Nanobody designs against a TfoX C-terminal domain-containing protein

The target is a TfoX C-terminal domain-containing protein from Bacillota.

Target sequence: MVELSELPNIGKVLEQELINTGTRTPTELRNVGSKAAFLRIWENDHTACLSKLCALEGAIKGIRWHDLDETKKMELKSFYQTL

Starting nanobody, numbered sequentially rather than by an antibody scheme: QVQLQESGGGLVQAGGSLRLSCAASERLSEFISVGWFRQGPGKEREFAAAILLYRDQTYYADSVKGRFTISRDNDKNTVYLQMNSLKPDDTAVYYCAATVGYSRGGYPRPDYYDYWGQGTQVTVSS

The two are predicted to dock like this:
């Protein structure tokens, strides 16, 4: 299908961060989910922020992260705050 | 609402095997970790095994290491506990637990987990 950076919200930098931490394809990203993929990156780089987590969820859903519904945004924020 | 349901418990003779299942009402990708805990007669609930779902890392209490194996099946939203070489001391109610939060090293603590099943009895006879 497509490379990670062809998904919404994912540029070359985020694509490389995903690949470097074991998420190599859009199918793998969908299988592990946004939280798992984000945690893998965050464990290597604690400057990874909530917007990156939202970007990954939007990419999985095929939408811009701004277009995530408010319930999902609140869920991701709550998860992020546990870190 | 997240629900966890254990199954597979029962009566088994020492040396036997059982496989416990923990079926979740949500996709496993919604959870960070799943753990199995057990409570024997007159004892406190204690850690048995956990899987950190985000990296497929597993951990075991020393008392079960080498005999128990935790695994997952994403398609069935189920986590398993394969229990081999069972001993009478393994007699307990076994609980599945899951969390959506992250805490490094928190997996053996009951208070780390947000959701709990009702438990399934495992009885190992001599």
């Amino acid at each position: 299908m497509v490379e990670l950076s062809e998904l919404p919200n994912i540029g070359k930098v985020l694509e490389q961060e995903l690949i470097n931490t074991g998420t190599r394809t859009p199918t793998e990203l969908r299988n592990v989910g946004s939280k798992a993929a984000f945690l893998r990156i965050w464990e290597n780089d604690h400057t990874a922020c909530l917007s990156k987590l939202c970007a990954l969820e939007g990419a999985i859903k095929g939408i811009r992260w701004h277009d995530l519904d408010e319930t999902k945004k609140m869920e991701l924020k709550s998860f992020y705050q546990t870190l | 609402q997240v629900q966890l349901q254990e199954s597979g418990g029962g009566l088994v003779q020492a040396g036997g095997s059982l496989r416990l299942s923990c079926a979740a009402s949500e996709r496993l990708s919604e959870f960070i970790s799943v753990g199995w805990f057990r409570q024997g007669p007159g004892k406190e609930r204690e850690f048995a095994a956990a899987i950190l779902l985000y990296r497929d890392q597993t951990y075991y209490a020393d008392s079960v290491k080498g005999r128990f194996t935790i695994s997952r099946d994403n398609d069935k939203n189920t986590v398993y506990l394969q229990m081999n070489s069972l001993k009478p001391d393994d007699t307990a109610v076994y609980y599945c637990a899951a969390t959506v939060g992250y805490s490094r090293g928190g997996y053996p603590r009951p208070d780390y987990y947000d959701y709990w099943g009702q438990g399934t009895q495992v009885t190992v006879s001599s």

All structures and binding effects here are inferred by computation, not measured.

The first design changes binder serine 29 to arginine and isoleucine 32 to serine, both in CDR1. Its predicted affinity, compared with that of the starting nanobody, is lower. Ser29 only grazes target Asn31 and Val32, whereas Ile32 rests against target Leu39 and Phe79. The variant cannot be placed reliably. A small polar serine probably covers that hydrophobic surface poorly, though the arginine may also contribute.

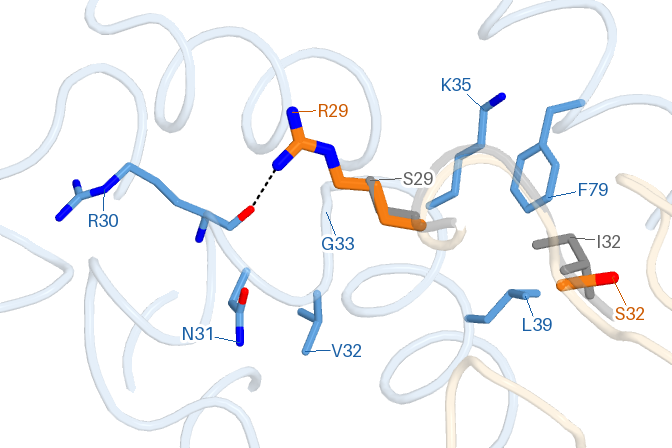
Serine 29 to arginine and isoleucine 32 to serine, with old side chains gray, new ones orange and target residues, including Asn31, Val32, Leu39 and Phe79, blue. Each close-up shows one of several predicted models, with close polar atoms joined by dashes; the description keeps to bonds found in a majority of the models.

The variant with valine 100 to threonine and proline 108 to tyrosine in CDR3, modelled in complex with the target, seems to bind about as well as the starting nanobody. Either residue at position 100 merely brushes target Phe79, and neither at 108 makes a lasting contact, which may explain the tolerance. The starting nanobody remains the best design so far.

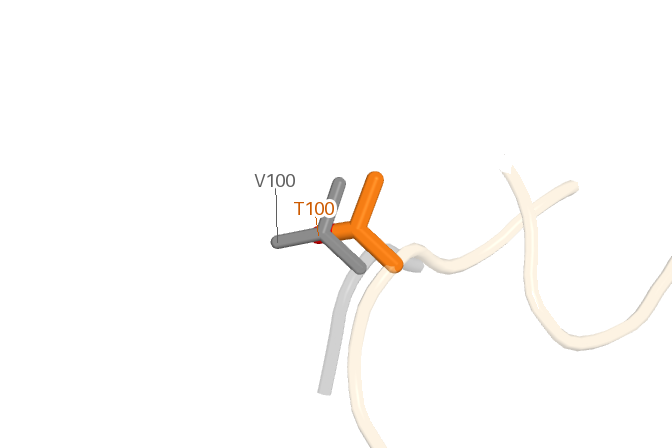
Valine 100 to threonine, with no target residue near enough to be drawn.

Changing tyrosine 54 to glutamine in CDR2 and tyrosine 102 to glutamine in CDR3 produces looser predicted binding than the best design so far. Binder Tyr54 lies against target Ala36, Leu39 and Glu43, and binder Tyr102 against target Leu39, Trp42 and Leu83. Both hydrogen-bond to Glu43. The variant has no dependable pose. Glutamine can still form hydrogen bonds, so the lost aromatic surface is a likely cause.

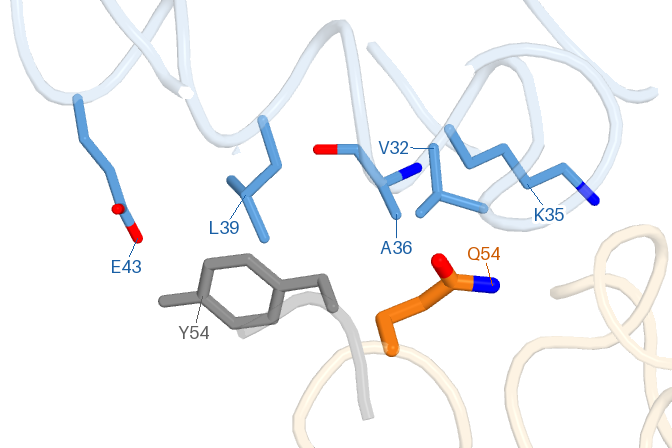
Tyrosine 54 to glutamine, near target Ala36, Leu39 and Glu43.

Carrying leucine 53 to tryptophan and tyrosine 54 to tryptophan in CDR2, the binder is greatly improved in predicted binding over the best design so far. Leu53 has no stable contact, but Trp53 makes a backbone hydrogen bond to target Arg40. Trp54 keeps the tyrosine's packing, its backbone hydrogen bond to Arg40 and its hydrogen bond to target Glu43. The larger ring may cover this helical surface better while still offering a donor.

Elsewhere, binder Asn74 in the framework settles against target Asn31, and binder Glu30 gains a salt bridge to target Lys72 while approaching the like-charged target Glu57. Neither mutation can be credited alone, and both are carried forward.

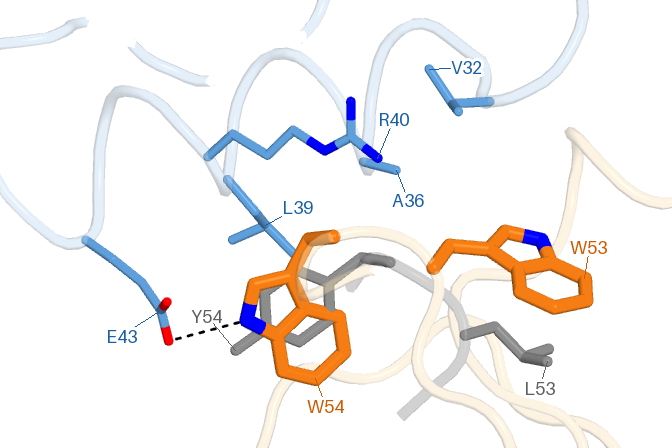
Leucine 53 to tryptophan and tyrosine 54 to tryptophan, with target Ala36, Leu39, Arg40 and Glu43.

With glutamate 30 to tyrosine in CDR1 and valine 100 to threonine, the binder's predicted affinity is higher than that of the best design so far. Glu30 forms salt bridges with target Lys35 and Lys72 but sits close to target Glu57 and Glu75. Tyr30 gives up the bridges, keeps a backbone hydrogen bond to Lys35 and lies against Glu75. A neutral ring may suit this patch of mixed charge better than an acid does.

Binder Thr100 now meets target Lys35, binder Asp56 gains a salt bridge to target Arg40, and binder Tyr102 gains a backbone hydrogen bond to target Thr82. Thr100 made little difference in its earlier pairing, which points toward Tyr30 without isolating it. Both mutations are kept.

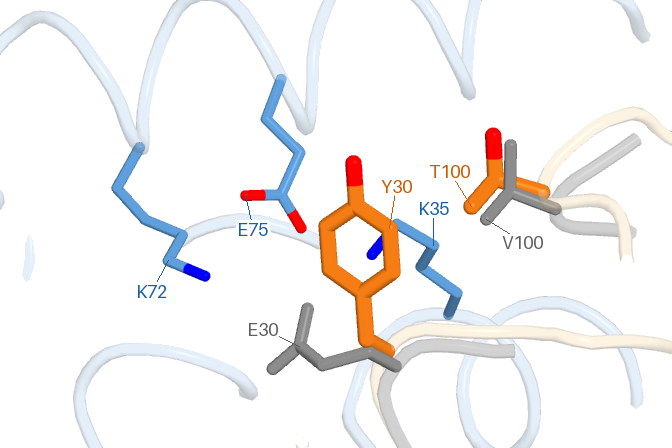
Glutamate 30 to tyrosine and valine 100 to threonine, with target Lys35, Lys72 and Glu75.

The variant with tryptophan 54 to arginine and glycine 101 to tyrosine is, as modelled, a far weaker binder than the best design so far. It has no reliable placement. Arginine might seem a partner for target Glu43, but it removes the ring covering target Ala36 and Leu39 and brings positive charge near target Arg40. Tyrosine may also crowd CDR3, where Gly101 just reaches target Thr82.

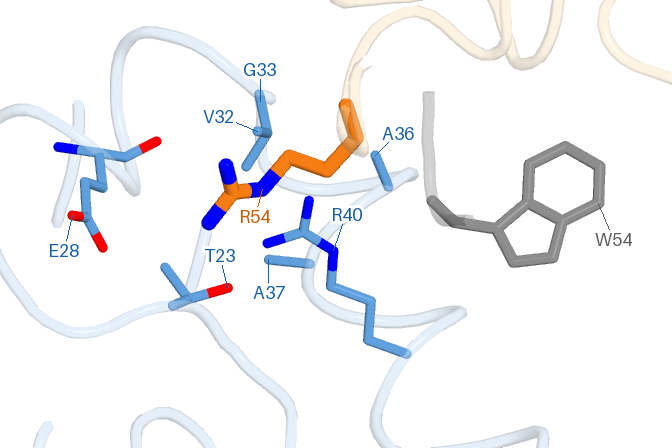
Tryptophan 54 to arginine, laid onto the earlier design's pose, near target Val32, Ala36 and Arg40.

Changing isoleucine 32 to serine and arginine 55 to histidine in the binder produces much looser predicted binding than the best design so far. Ile32 nestles against target Lys35, Leu39 and Phe79, and Arg55 in CDR2 forms a salt bridge with target Glu43. The new contacts are uncertain, but serine probably sacrifices the packing, and a shorter, mostly neutral histidine the bridge.

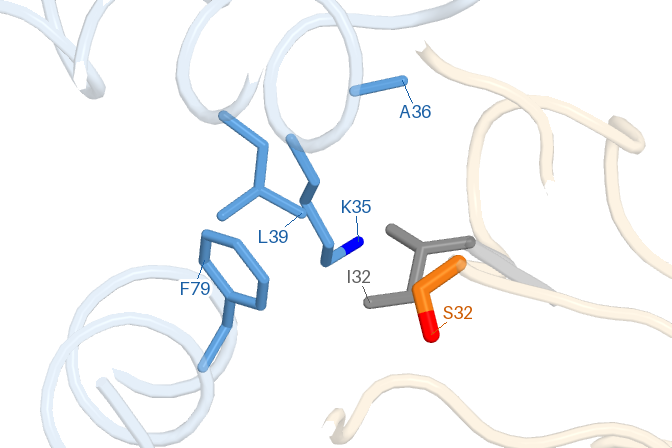
Isoleucine 32 to serine, overlaid on the earlier pose, with target Lys35, Leu39 and Phe79.

Carrying arginine 55 to tyrosine and threonine 100 to aspartate, the binder is severely impaired in predicted binding relative to the best design so far. No trustworthy pose emerges. Tyrosine cannot replace the salt bridge to target Glu43, and any attraction between the aspartate and target Lys35, which Thr100 touches, apparently does not compensate.

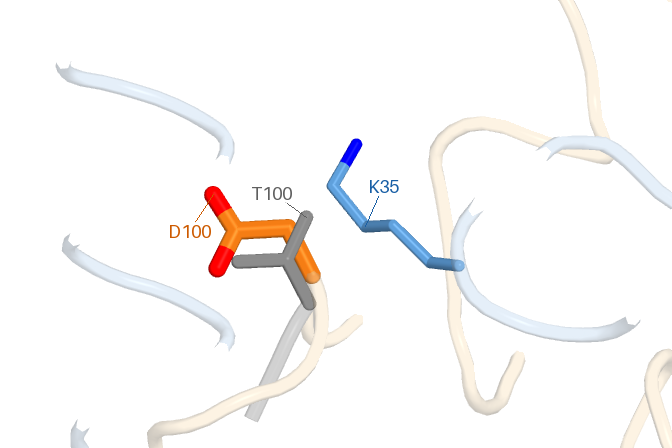
Threonine 100 to aspartate, overlaid on the earlier pose, beside target Lys35.

With isoleucine 32 to leucine and tyrosine 102 to threonine, the binder's computed affinity is far below that of the best design so far. Both original residues contact target Leu39, and the variant's position is unresolved. Threonine is probably too short to span target Trp42, Glu43 and Leu83 as Tyr102 does. Whether leucine alone would be tolerated remains open.

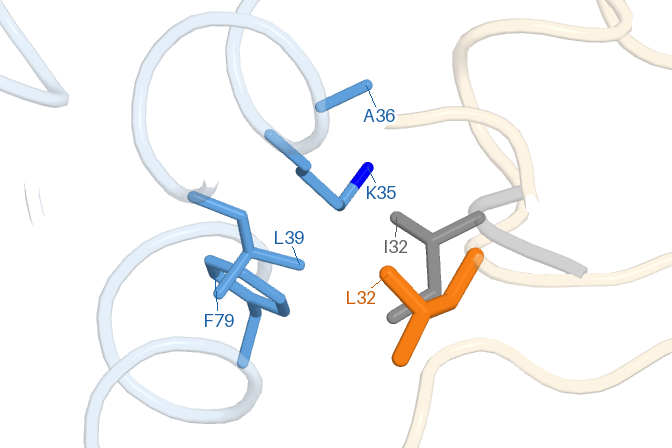
Isoleucine 32 to leucine, overlaid on the earlier pose, with target Lys35, Leu39 and Phe79.

Modelled with the target, the variant with tyrosine 30 to leucine and tryptophan 53 to tyrosine seems a much weaker binder than the best design so far. It finds no convincing pose. Leucine may fit against target Glu75 less well than the flat Tyr30 ring. Binder Trp53 reaches target Arg40 through a backbone bond, so the contacts do not show why its side chain would matter.

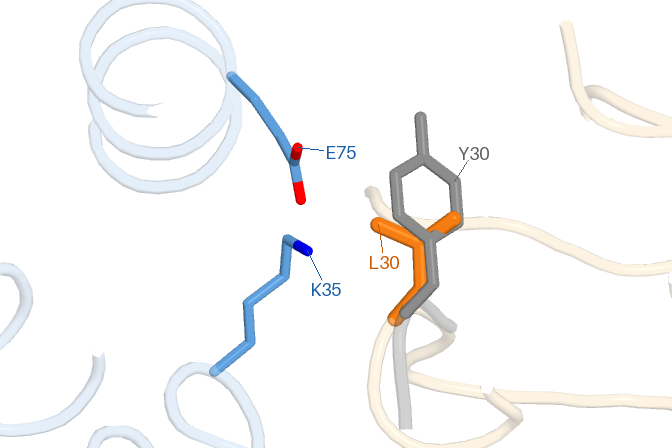
Tyrosine 30 to leucine, overlaid on the earlier pose, with target Lys35 and Glu75.

Changing arginine 55 to lysine and glycine 101 to aspartate in the binder produces far looser computed binding than the best design so far. The resulting complex is too uncertain to read. Lysine keeps the charge but may lack arginine's reach and geometry toward target Glu43. Alternatively, aspartate may be poorly accommodated beside target Thr82.

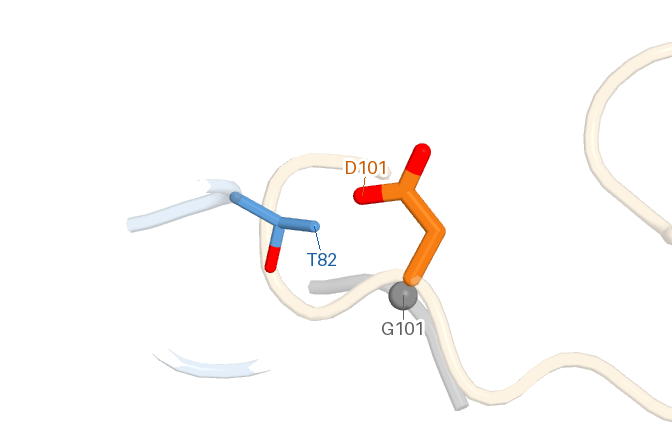
Glycine 101 to aspartate, overlaid on the earlier pose, beside target Thr82.

Carrying tyrosine 30 to glutamine and tryptophan 53 to phenylalanine, the binder is predicted to be greatly impaired relative to the best design so far. Its placement is again uncertain. Losing the ring against target Glu75 is a plausible cause, but as in the earlier pairing of these positions, a smaller residue at 53 could instead unsettle CDR2.

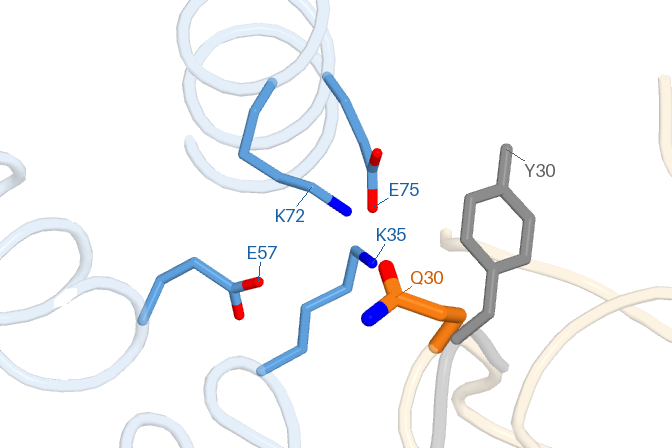
Tyrosine 30 to glutamine, overlaid on the earlier pose, among target Lys35, Glu57, Lys72 and Glu75.

With serine 29 to threonine and glycine 101 to serine, the binder's expected affinity is higher than that of the best design so far. Ser29 skims target Arg30 through Gly33, whereas Thr29 sits against Gly33, perhaps helped by its extra methyl group. Ser101 loses the glycine's faint touch on target Thr82. Binder Asn74 trades packing against target Asn31 for a hydrogen bond to its backbone, while binder Trp53 and Asp56 lose their links to target Arg40. These mixed changes only partly explain the gain. Both mutations are carried forward.

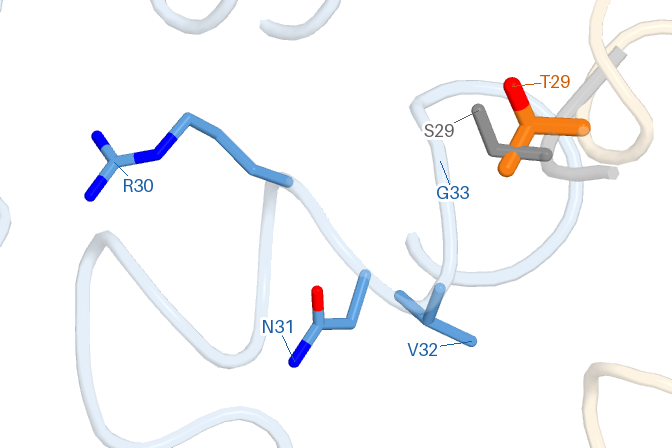
Serine 29 to threonine, with target Arg30, Asn31, Val32 and Gly33.

The variant with tyrosine 30 to phenylalanine and tyrosine 102 to valine is modelled as a weaker binder than the best design so far. Phe30 preserves the contacts with target Lys35 and Glu75. Val102 retains only target Leu39, losing Trp42, Leu83 and Glu43, which makes it the likelier cause. Binder Ile32 also leaves Leu39, and binder Arg104 loses a salt bridge to Glu43. Hydrogen bonds gained from binder Trp53 to target Arg40 and from binder Arg72 to target Asn31 seem not to make up for this.

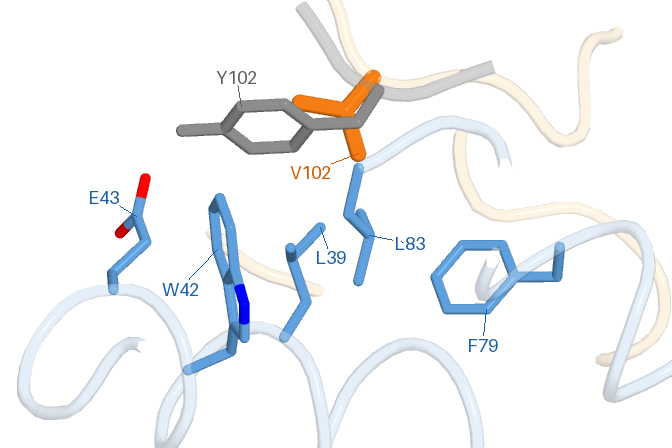
Tyrosine 102 to valine, with target Leu39, Trp42, Glu43 and Leu83.

Changing tyrosine 30 to arginine and aspartate 56 to tryptophan in the binder produces much looser predicted binding than the best design so far. No clear pose results. Arginine could pair with target Glu75, but it removes the ring packed there and may repel target Lys35. Asp56 in CDR2 only grazes target Arg40, and a bulky tryptophan may not fit in its place.

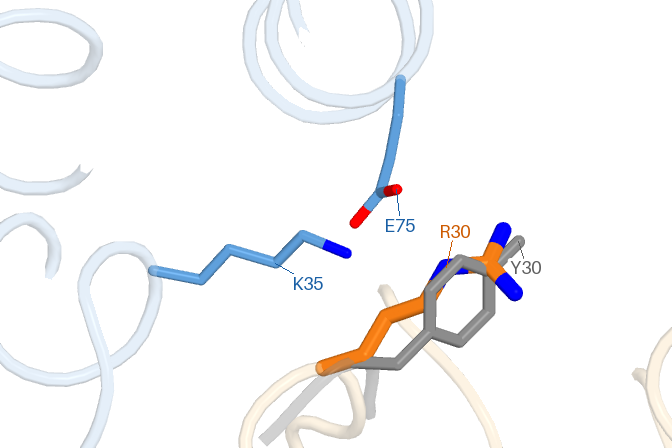
Tyrosine 30 to arginine, overlaid on the earlier pose, with target Lys35 and Glu75.

Carrying tryptophan 54 to histidine and arginine 104 to isoleucine, the binder is impaired in predicted binding relative to the best design so far. His54 keeps the packing against target Ala36 and Leu39 and the hydrogen bonds to target Arg40 and Glu43. Ile104 in CDR3 loses the salt bridge to Glu43 and makes no lasting contact. That loss may explain the decline, although the smaller ring at 54 could contribute.

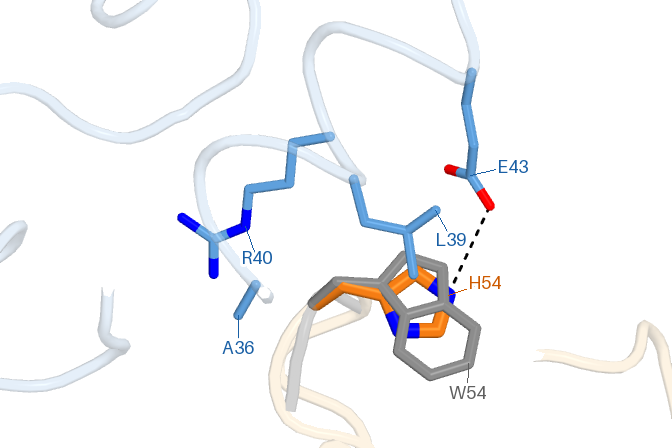
Tryptophan 54 to histidine, with target Ala36, Leu39, Arg40 and Glu43.

The best design overall carries Thr29, Tyr30, Trp53, Trp54, Thr100 and Ser101. It is predicted to bind far better than the starting nanobody, and its interface is modelled with confidence.

Final sequence: QVQLQESGGGLVQAGGSLRLSCAASERLTYFISVGWFRQGPGKEREFAAAILWWRDQTYYADSVKGRFTISRDNDKNTVYLQMNSLKPDDTAVYYCAATTSYSRGGYPRPDYYDYWGQGTQVTVSS

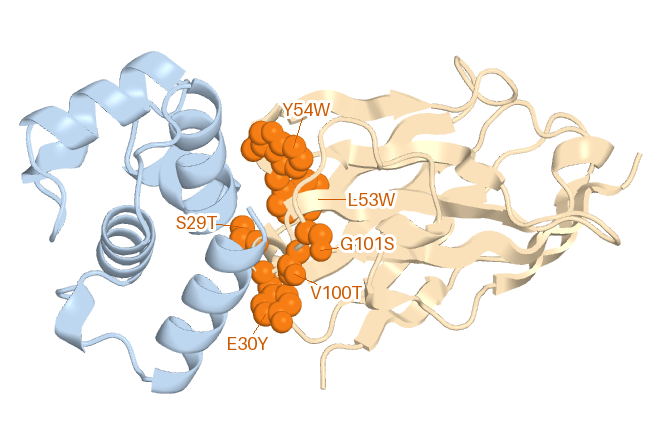
The whole final complex, with the target pale blue, the binder pale orange and side chains that differ from the start as orange spheres.

The predictions favor a binder that covers the hydrophobic helical surface around target Leu39 and supplies partners for target Glu43. Binder Ile32 provides nonpolar packing against target Leu39 and Phe79. Positions 54 and 102 favor large aromatic side chains that also hydrogen-bond to Glu43, here tryptophan and tyrosine, while arginines at 55 and 104 form salt bridges with it. A neutral aromatic ring at binder position 30 appears to suit target Lys35 and Glu75, and binder Thr29 and Asn74 engage target Gly33 and Asn31, respectively. Binder Trp53 is worth retaining, though its role is unclear.

The predictions disfavor serine at binder position 32, losing the rings at 30, 54 or 102, replacing either arginine, and bulky or acidic residues at 101. Because every variant pairs two mutations, each preference for a single position remains an inference.